# Substitutions in a minibinder against Orchesella cincta dUTPase

The target was deoxyuridine 5'-triphosphate nucleotidohydrolase (dUTPase) from Orchesella cincta.

Target sequence: MIDEVGFIKESRFAEIPTKAYEDSAGFDLYCVHPTVIHPGATVKIDTKIGVVLPPGTYGRIAGRSGVSLRGGVIDRNYYGTIGVIMYNSSKTMFRIDHKDRIGQLIVEKIVEGKGIVVERIGAPGTSDDSSERGCRGFGSSGI

Starting binder: DDPDFTLPYGEVLLLAGAEASIRRFAPRLVRYLAHRLGATLDAVLRPDPDDPRAWLLDFVARRDGRERRQRVTIDPQAR

Folding the sequences together gives this model.
């Protein structure tokens, strides 16, 4: 279950992330300041957008083909603007203009579990007593 | 002004939906802003009298014995 995702513009020229269509995987991220990424260069593109993530989620930055994204995880406790780190692995200059799509933010659920201390539960190996959850002689990973 | 104490641009917009969703979201926004600004916040959420779809979050940020007041408009749903 995902509640609302909030986006905060920190520049009047920032573009609110949008989905390209209703069932797209993520929110498109847009360039604010035009820039050039020369072959072999790594550039951080600041979207000037902050994100307030729903409880139990994190953000993942996914890239475009032809320019490698050095991806990142945006935790709920990150309070800066979204930056997209791009590496140009091609042999040609790559131009990015204002409002060009530079990546996407994918909001994903976290499955949160507690670590528990277990004692040896059963004989090791392929035998026997599966837990009610289908495990065979292993500690169950309950939630 | 103090750049560590106010939003750099001074305008904040959010994609938001029904009133219940906005009321659930507002505490998360306040927590975000408190951390973003390094301040304690006191905030009031109310409908925008000039735009029936929008909401206003008025807050006072306090840090080091100083106060700054800002308003965040929670933008109408764009979906």
């Amino acid at each position: 279950m995902i509640d609302e995702v909030g986006f905060i513009k920190e520049s009047r020229f920032a573009e609110i992330p949008t989905k390209a269509y209703e069932d797209s995987a993520g929110f498109d991220l847009y360039c604010v300041h035009p820039t050039v990424i020369h072959p072999g260069a790594t550039v951080k593109i600041d979207t000037k957008i902050g994100v307030v993530l729903p409880p139990g989620t994190y953000g993942r930055i996914a890239g475009r083909s032809g320019v490698s994204l050095r991806g990142g995880v945006i935790d709920r406790n990150y309070y800066g603007t979204i930056g997209v780190i791009m590496y140009n692995s091609s042999k040609t200059m790559f131009r990015i203009d204002h409002k060009d799509r530079i990546g996407q933010l994918i909001v994903e659920k976290i499955v949160e579990g507690k670590g528990i201390v277990v004692e040896r539960i059963g004989a090791p190996g392929t035998s026997d007593d599966s837990s009610e959850r289908g495990c065979r002689g292993f500690g169950s990973s309950g939630i | 002004d103090d750049p560590d104490f106010t939003l750099p641009y001074g305008e904040v917009l959010l994609l938001a939906g029904a009133e219940a969703s906005i009321r659930r979201f507002a505490p998360r926004l306040v927590r975000y802003l408190a951390h973003r600004l390094g301040a304690t916040l006191d905030a009031v959420l109310r409908p925008d009298p000039d735009d029936p779809r929008a909401w206003l979050l008025d807050f006072v940020a306090r840090r080091d014995g100083r106060e700054r007041r800002q308003r965040v408009t929670i933008d109408p749903q764009a979906r």

All structures and binding effects described here, however plausible, were computed rather than measured.

## E11H, L15A and S21A

Given E11H, L15A and S21A, the binder was predicted to bind about as well as before, so the starting design remained the running best. On the binder's first strand, His11 gained a backbone hydrogen bond to target Lys9. The binder's smaller loop residue Ala15 lost leucine's packing against target Phe7, and its helical Ala21 lost serine's hydrogen bond to target Glu4. Gain and losses may have balanced.

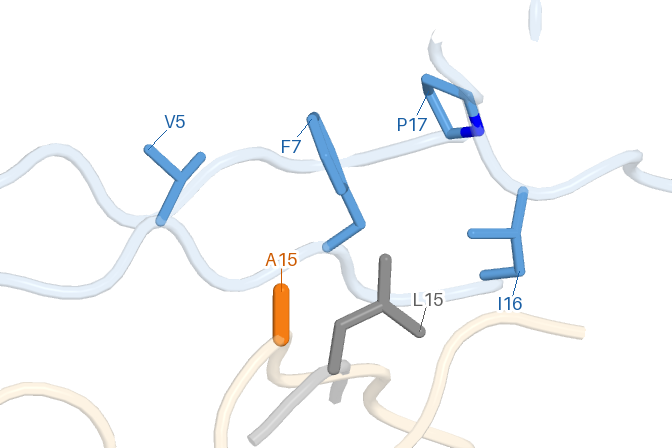
L15A near target Val5, Phe7 and Ile16, with the old side chain gray, the new one orange and the target's residues blue. The close-ups each come from a single predicted structure, whose polar contacts are dashed; the text counts only contacts that most of the models share.

## Y9D and S21N

With Y9D and S21N, predicted engagement with the target faded. The binder's loop residue Tyr9 had lain against target Glu10, Ser11 and Arg12, whereas the short, charged aspartate held no lasting contact. Binder Asn21 only grazed target Glu4. Either substitution could have been responsible.

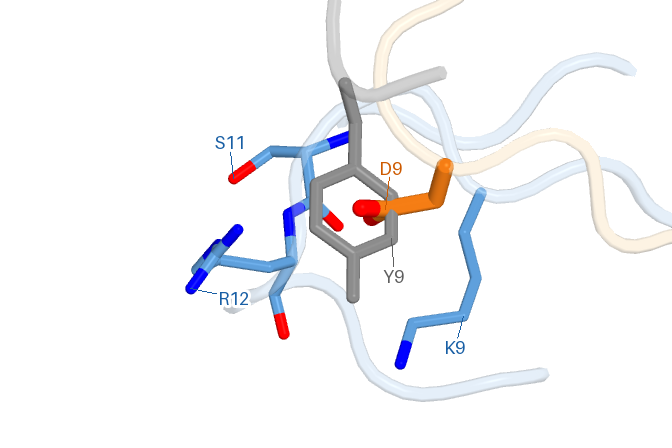
Y9D near target Lys9, Ser11 and Arg12, with the old binder overlaid on the new pose.

## Y9D

The modelled interaction of the Y9D mutant lost strength against the running best. Binder Asp9 merely brushed target residues 9 to 11, and binder Arg24 lost its salt bridge to target Asp3. This substitution was thus harmful by itself, probably because aspartate could not replace the broad surface of an aromatic ring.

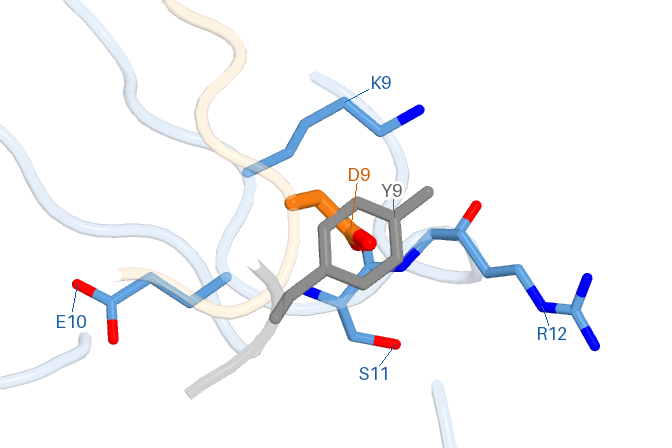
Y9D beside target Lys9, Glu10, Ser11 and Arg12.

## L13V

For L13V, the prediction was an improvement. On the binder's first strand, Leu13 had hardly reached target Phe7. Valine formed a backbone hydrogen bond with it and packed against target Ile16. Beta-branched residues favor extended backbones, so valine may have helped the two strands pair. This mutant became the running best.

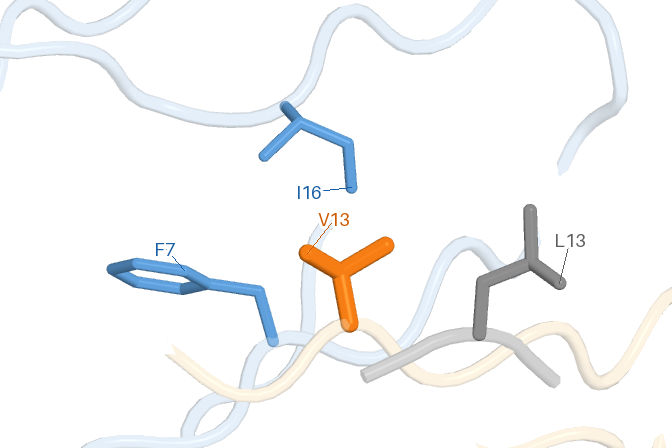
L13V near target Phe7 and Ile16, with the old binder overlaid on the new pose.

## R31V, A39E and L41M

R31V, A39E and L41M made predicted binding much weaker. None of these binder positions, in the first helix, a loop and the second strand respectively, had held a steady target contact, and afterward only Val31 grazed target Tyr79. The pose shifted, and binder Arg36 stopped packing against that tyrosine. An indirect effect on the binder's shape was possible, but the contacts did not reveal the cause.

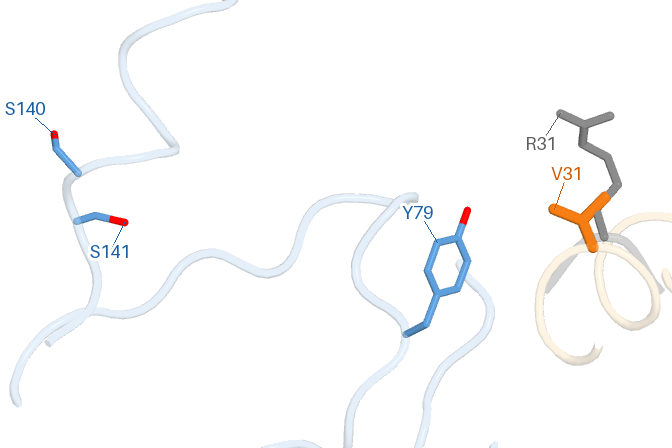
R31V with target Tyr79, Ser140 and Ser141.

## Y9M, L29K and D42P

Given Y9M, L29K and D42P, the binder was expected to bind far worse. No reliable pose emerged, so new contacts could not be read. The binder had lost its Tyr9 ring, gained a charge where helical Leu29 had packed against target Ile8, and taken a proline into its second strand. Each was a plausible disruption.

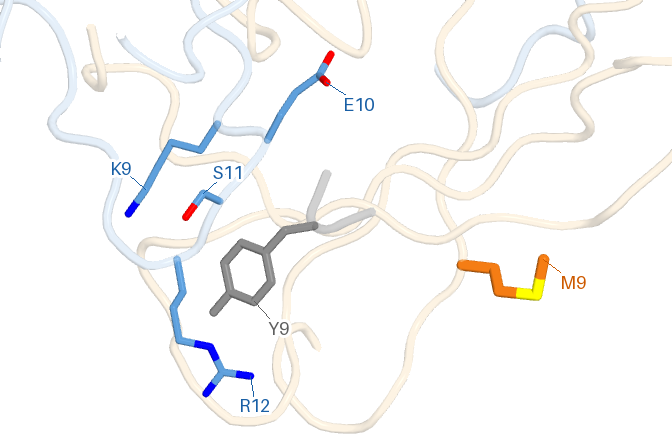
Y9M near target Lys9, Glu10, Ser11 and Arg12, with the mutant overlaid on the earlier design's pose.

## E11R, S21V and L41Y

With E11R, S21V and L41Y, computed engagement weakened. In the running best, binder Glu11 met target Lys9 through both a backbone hydrogen bond and a salt bridge. Arginine kept neither, perhaps because like charges repel. Binder Val21 still packed against target Glu4 but could not hydrogen-bond through its side chain, and binder Tyr41 made no steady contact. The charge reversal was a suspect, though not tested alone.

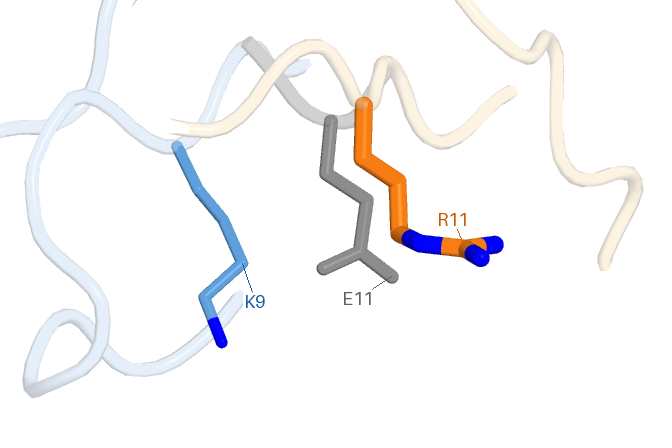
E11R beside target Lys9.

## F25N

The F25N mutant's predicted interaction lost much of the running best's strength. From the first helix, binder Phe25 had covered target Gly6 and Val52. Asparagine traded that packing for a hydrogen bond to target Glu4. Glycine leaves room for a large neighbor and valine offers a nonpolar surface, so a small polar side chain probably suited this patch poorly.

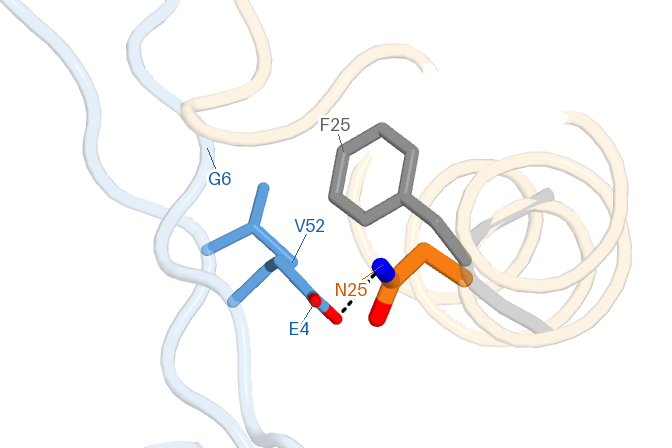
F25N with target Glu4, Gly6 and Val52.

## Y9N, L15K and L41K

The forecast for Y9N, L15K and L41K was a major setback, with no trustworthy pose. Besides removing the binder's Tyr9 ring, this mutant put a charge in place of binder Leu15, which had packed against target Phe7 and Phe27. That aromatic surface seemed a poor home for lysine, but the three effects could not be separated.

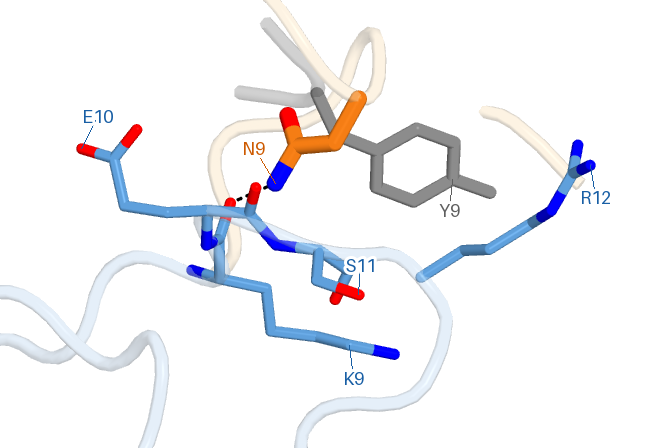
Y9N near target Lys9, Glu10, Ser11 and Arg12.

## A16N and R79N

A16N and R79N made modelled binding stronger, and the mutant became the running best. Both sat in binder loops: position 16 went from grazing target Glu4 to grazing target Asp3, while position 79 had no steady contact before or after. Binder Arg24 gained packing against target Glu4, but binder Ser21 lost its hydrogen bond there. These small shifts did not clearly explain the gain.

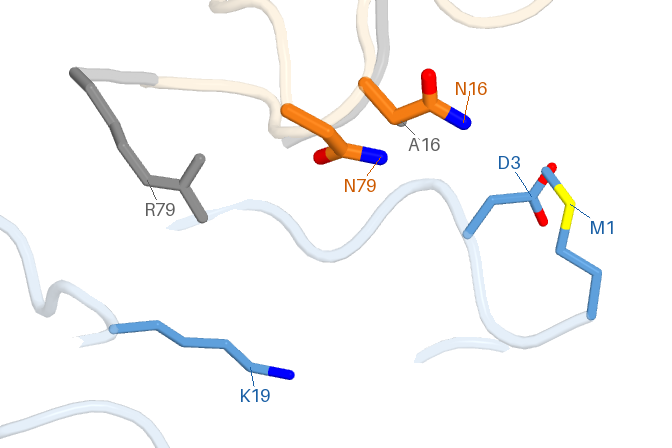
A16N and R79N, shown with target Met1, Asp3 and Lys19.

## L15F and Y32W

Given L15F and Y32W, the binder was expected to bind no differently, and neither was kept. Binder Phe15 retained leucine's contacts and added target Ile16. In the helix, binder Trp32 kept tyrosine's packing against target Ile8, Val52 and Tyr79 and also reached Gly50. Its hydrogen bonding moved from the backbone of target Tyr79 to those of Val51 and Tyr78. Losses elsewhere, including binder Arg28's bond to the target Leu53 backbone, may have offset the added surface.

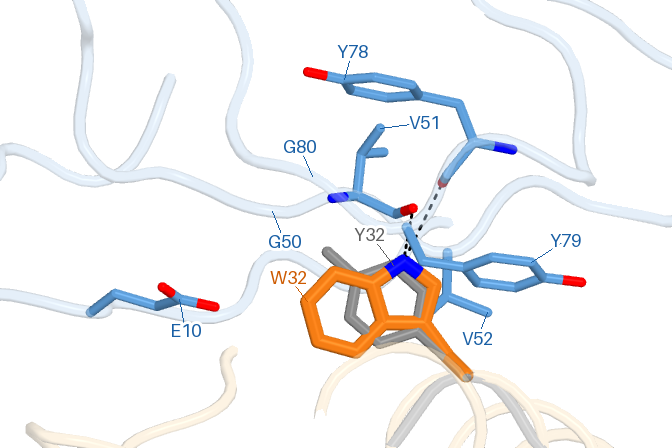
Y32W near target Gly50, Val51, Val52 and Tyr79, with the old binder overlaid on the new pose.

## Y9D

When Y9D was applied to the updated running best, predicted engagement fell sharply. Binder Tyr9 had spanned target Lys9 through Arg12, but aspartate packed only against Lys9. Binder Arg36 also lost its packing and backbone hydrogen bond with target Tyr79, suggesting that the ring helped seat the wider interface.

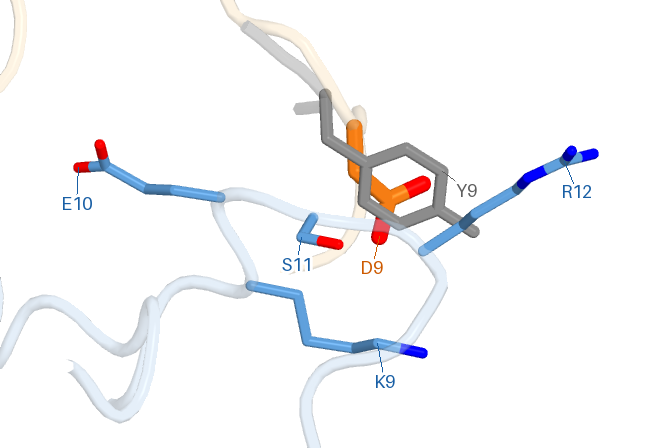
Y9D with target Lys9, Glu10, Ser11 and Arg12.

## F5L, Y32W and Q77V

The computed interaction of the F5L, Y32W and Q77V mutant gained strength, making it the running best. Binder Trp32 again extended tyrosine's packing to target Gly50 and hydrogen-bonded to the backbone of target Val51. Binder loop positions 5 and 77 had no steady target contact before or after. The larger ring offered a tempting explanation, but it had brought no net gain alongside L15F, so the credit belonged to the combination.

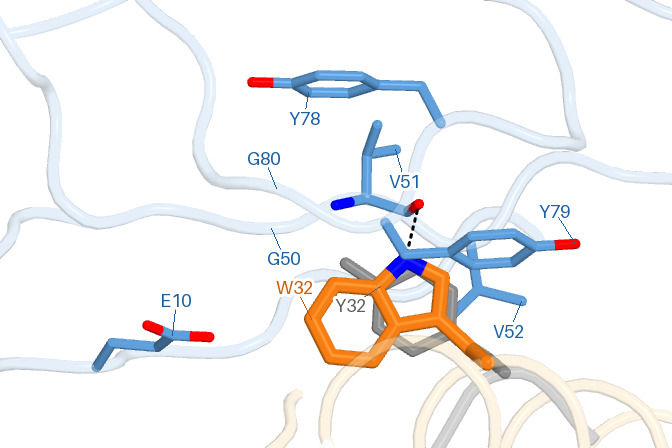
Y32W with target Gly50, Val51, Val52 and Tyr79.

## V12D, L14M and S21E

For V12D, L14M and S21E, the prediction was a severe setback without a dependable pose. On the binder's strand, Val12 had packed against target Ile8 and Leu14 against target Glu4, which also bonded to binder Ser21. Placing one acid beside a nonpolar residue and another beside an acid may have undermined both sites.

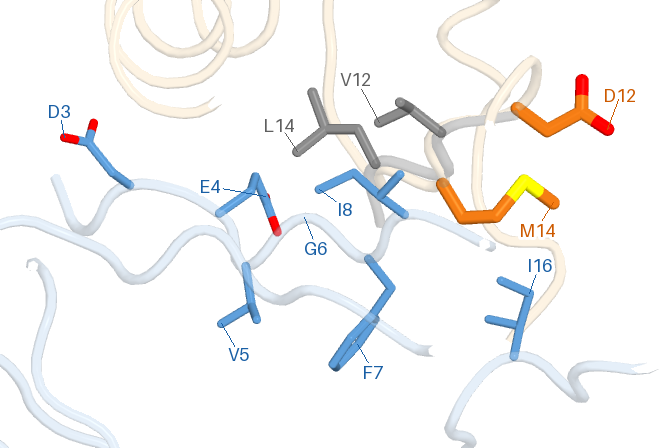
L14M and V12D near target Glu4, Gly6, Phe7 and Ile8.

## Y9D

In the Trp32 background, Y9D made predicted binding weaker. Binder Asp9 packed against target Lys9, Glu10 and Ser11 but lost tyrosine's reach to Arg12. Binder Arg31 also came close to the like-charged target Arg76. Even with most neighbors retained, aspartate seemed a poor substitute for the ring.

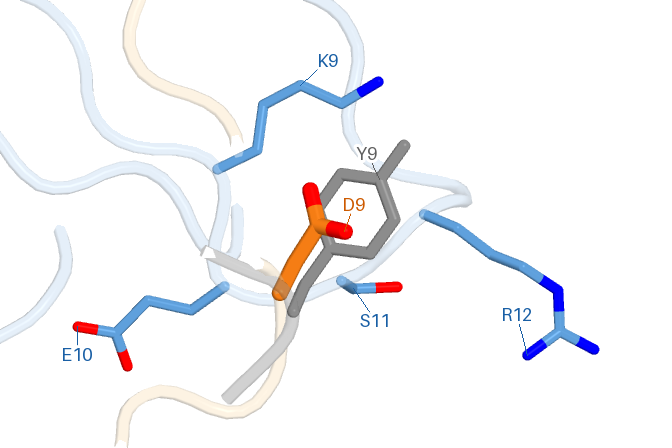
Y9D alongside target Lys9, Glu10, Ser11 and Arg12.

## G10K, R24Q and R36F

Given G10K, R24Q and R36F, the binder was predicted to bind much worse. Its helix lost two salt bridges, from Arg24 to target Glu4 and from Arg36 to target Glu10. Binder Phe36 also lost arginine's packing and hydrogen bond with target Tyr79, while Lys10 on the binder's strand found no steady partner. Removing both positive charges from beside target acids probably contributed.

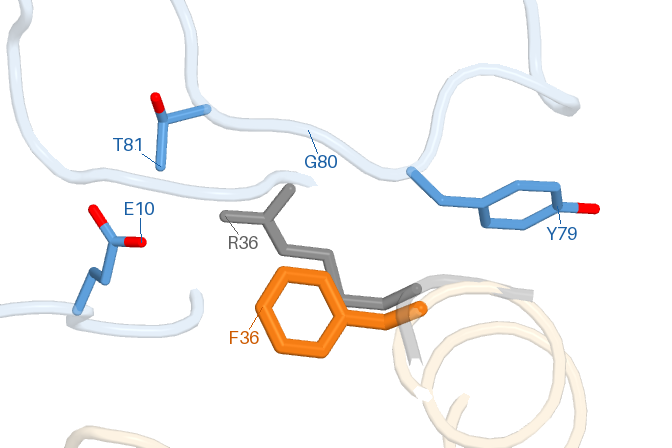
R36F near target Glu10, Tyr79, Gly80 and Thr81.

## L14W, L15W and H35Y

With L14W, L15W and H35Y, modelled engagement faded markedly. Binder Trp14 lost leucine's packing against target Glu4. Binder Trp15 kept its backbone bond to target Val5 and its contact with Phe27, but lost Asp3 and Phe7. Binder Tyr35 packed against target Tyr79 as histidine had. The adjacent tryptophans may have been too bulky for the paired strands.

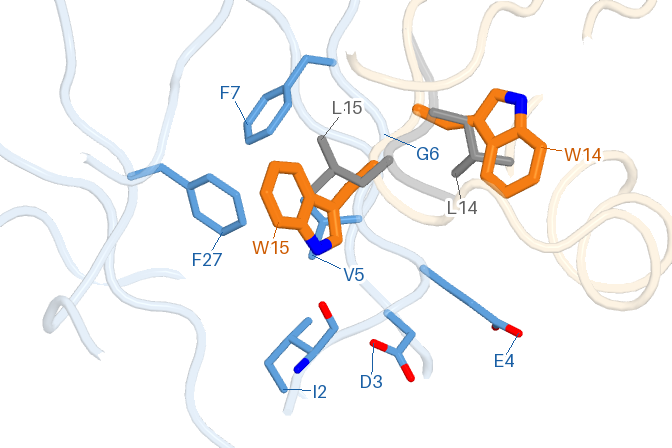
L15W and L14W near target Glu4, Val5, Phe7 and Phe27.

## The final design and what the target favored

The overall best carried F5L, L13V, A16N, Y32W, Q77V and R79N. It had a confidently modelled interface and was predicted to bind far better than the starting design.

Final binder: DDPDLTLPYGEVVLLNGAEASIRRFAPRLVRWLAHRLGATLDAVLRPDPDDPRAWLLDFVARRDGRERRQRVTIDPVAN

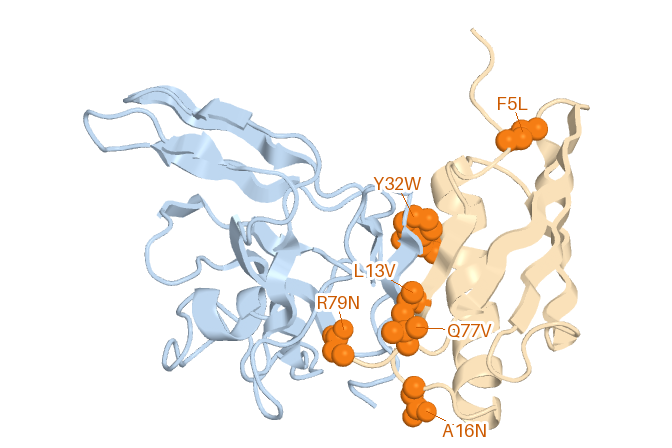
The final complex, with the target pale blue, the binder pale orange and side chains that differ from the start as orange spheres.

The predictions favored a binder strand and adjoining loop paired with the target's N-terminal stretch. Binder Glu11, Val13, Leu15 and Asn16 made backbone hydrogen bonds to target Lys9, Phe7, Val5 and Asp3, respectively. Valine at position 13 was the only gain traced to a single substitution.

Single substitutions also supported keeping the rings of binder Tyr9, across target Lys9 to Arg12, and Phe25, over target Gly6 and Val52. Combined mutants suggested nonpolar residues at binder positions 12 and 29 against target Ile8, and tyrosine or tryptophan at 32 beside target Val52 and Tyr79. They also pointed to complementary charges: binder Arg24 facing target Glu4, Arg36 facing target Glu10, and Glu11 facing target Lys9.

The predictions disfavored small polar replacements for the binder's Tyr9 and Phe25. Less certainly, they argued against charges on nonpolar patches, like charges face to face, and paired tryptophans at binder positions 14 and 15.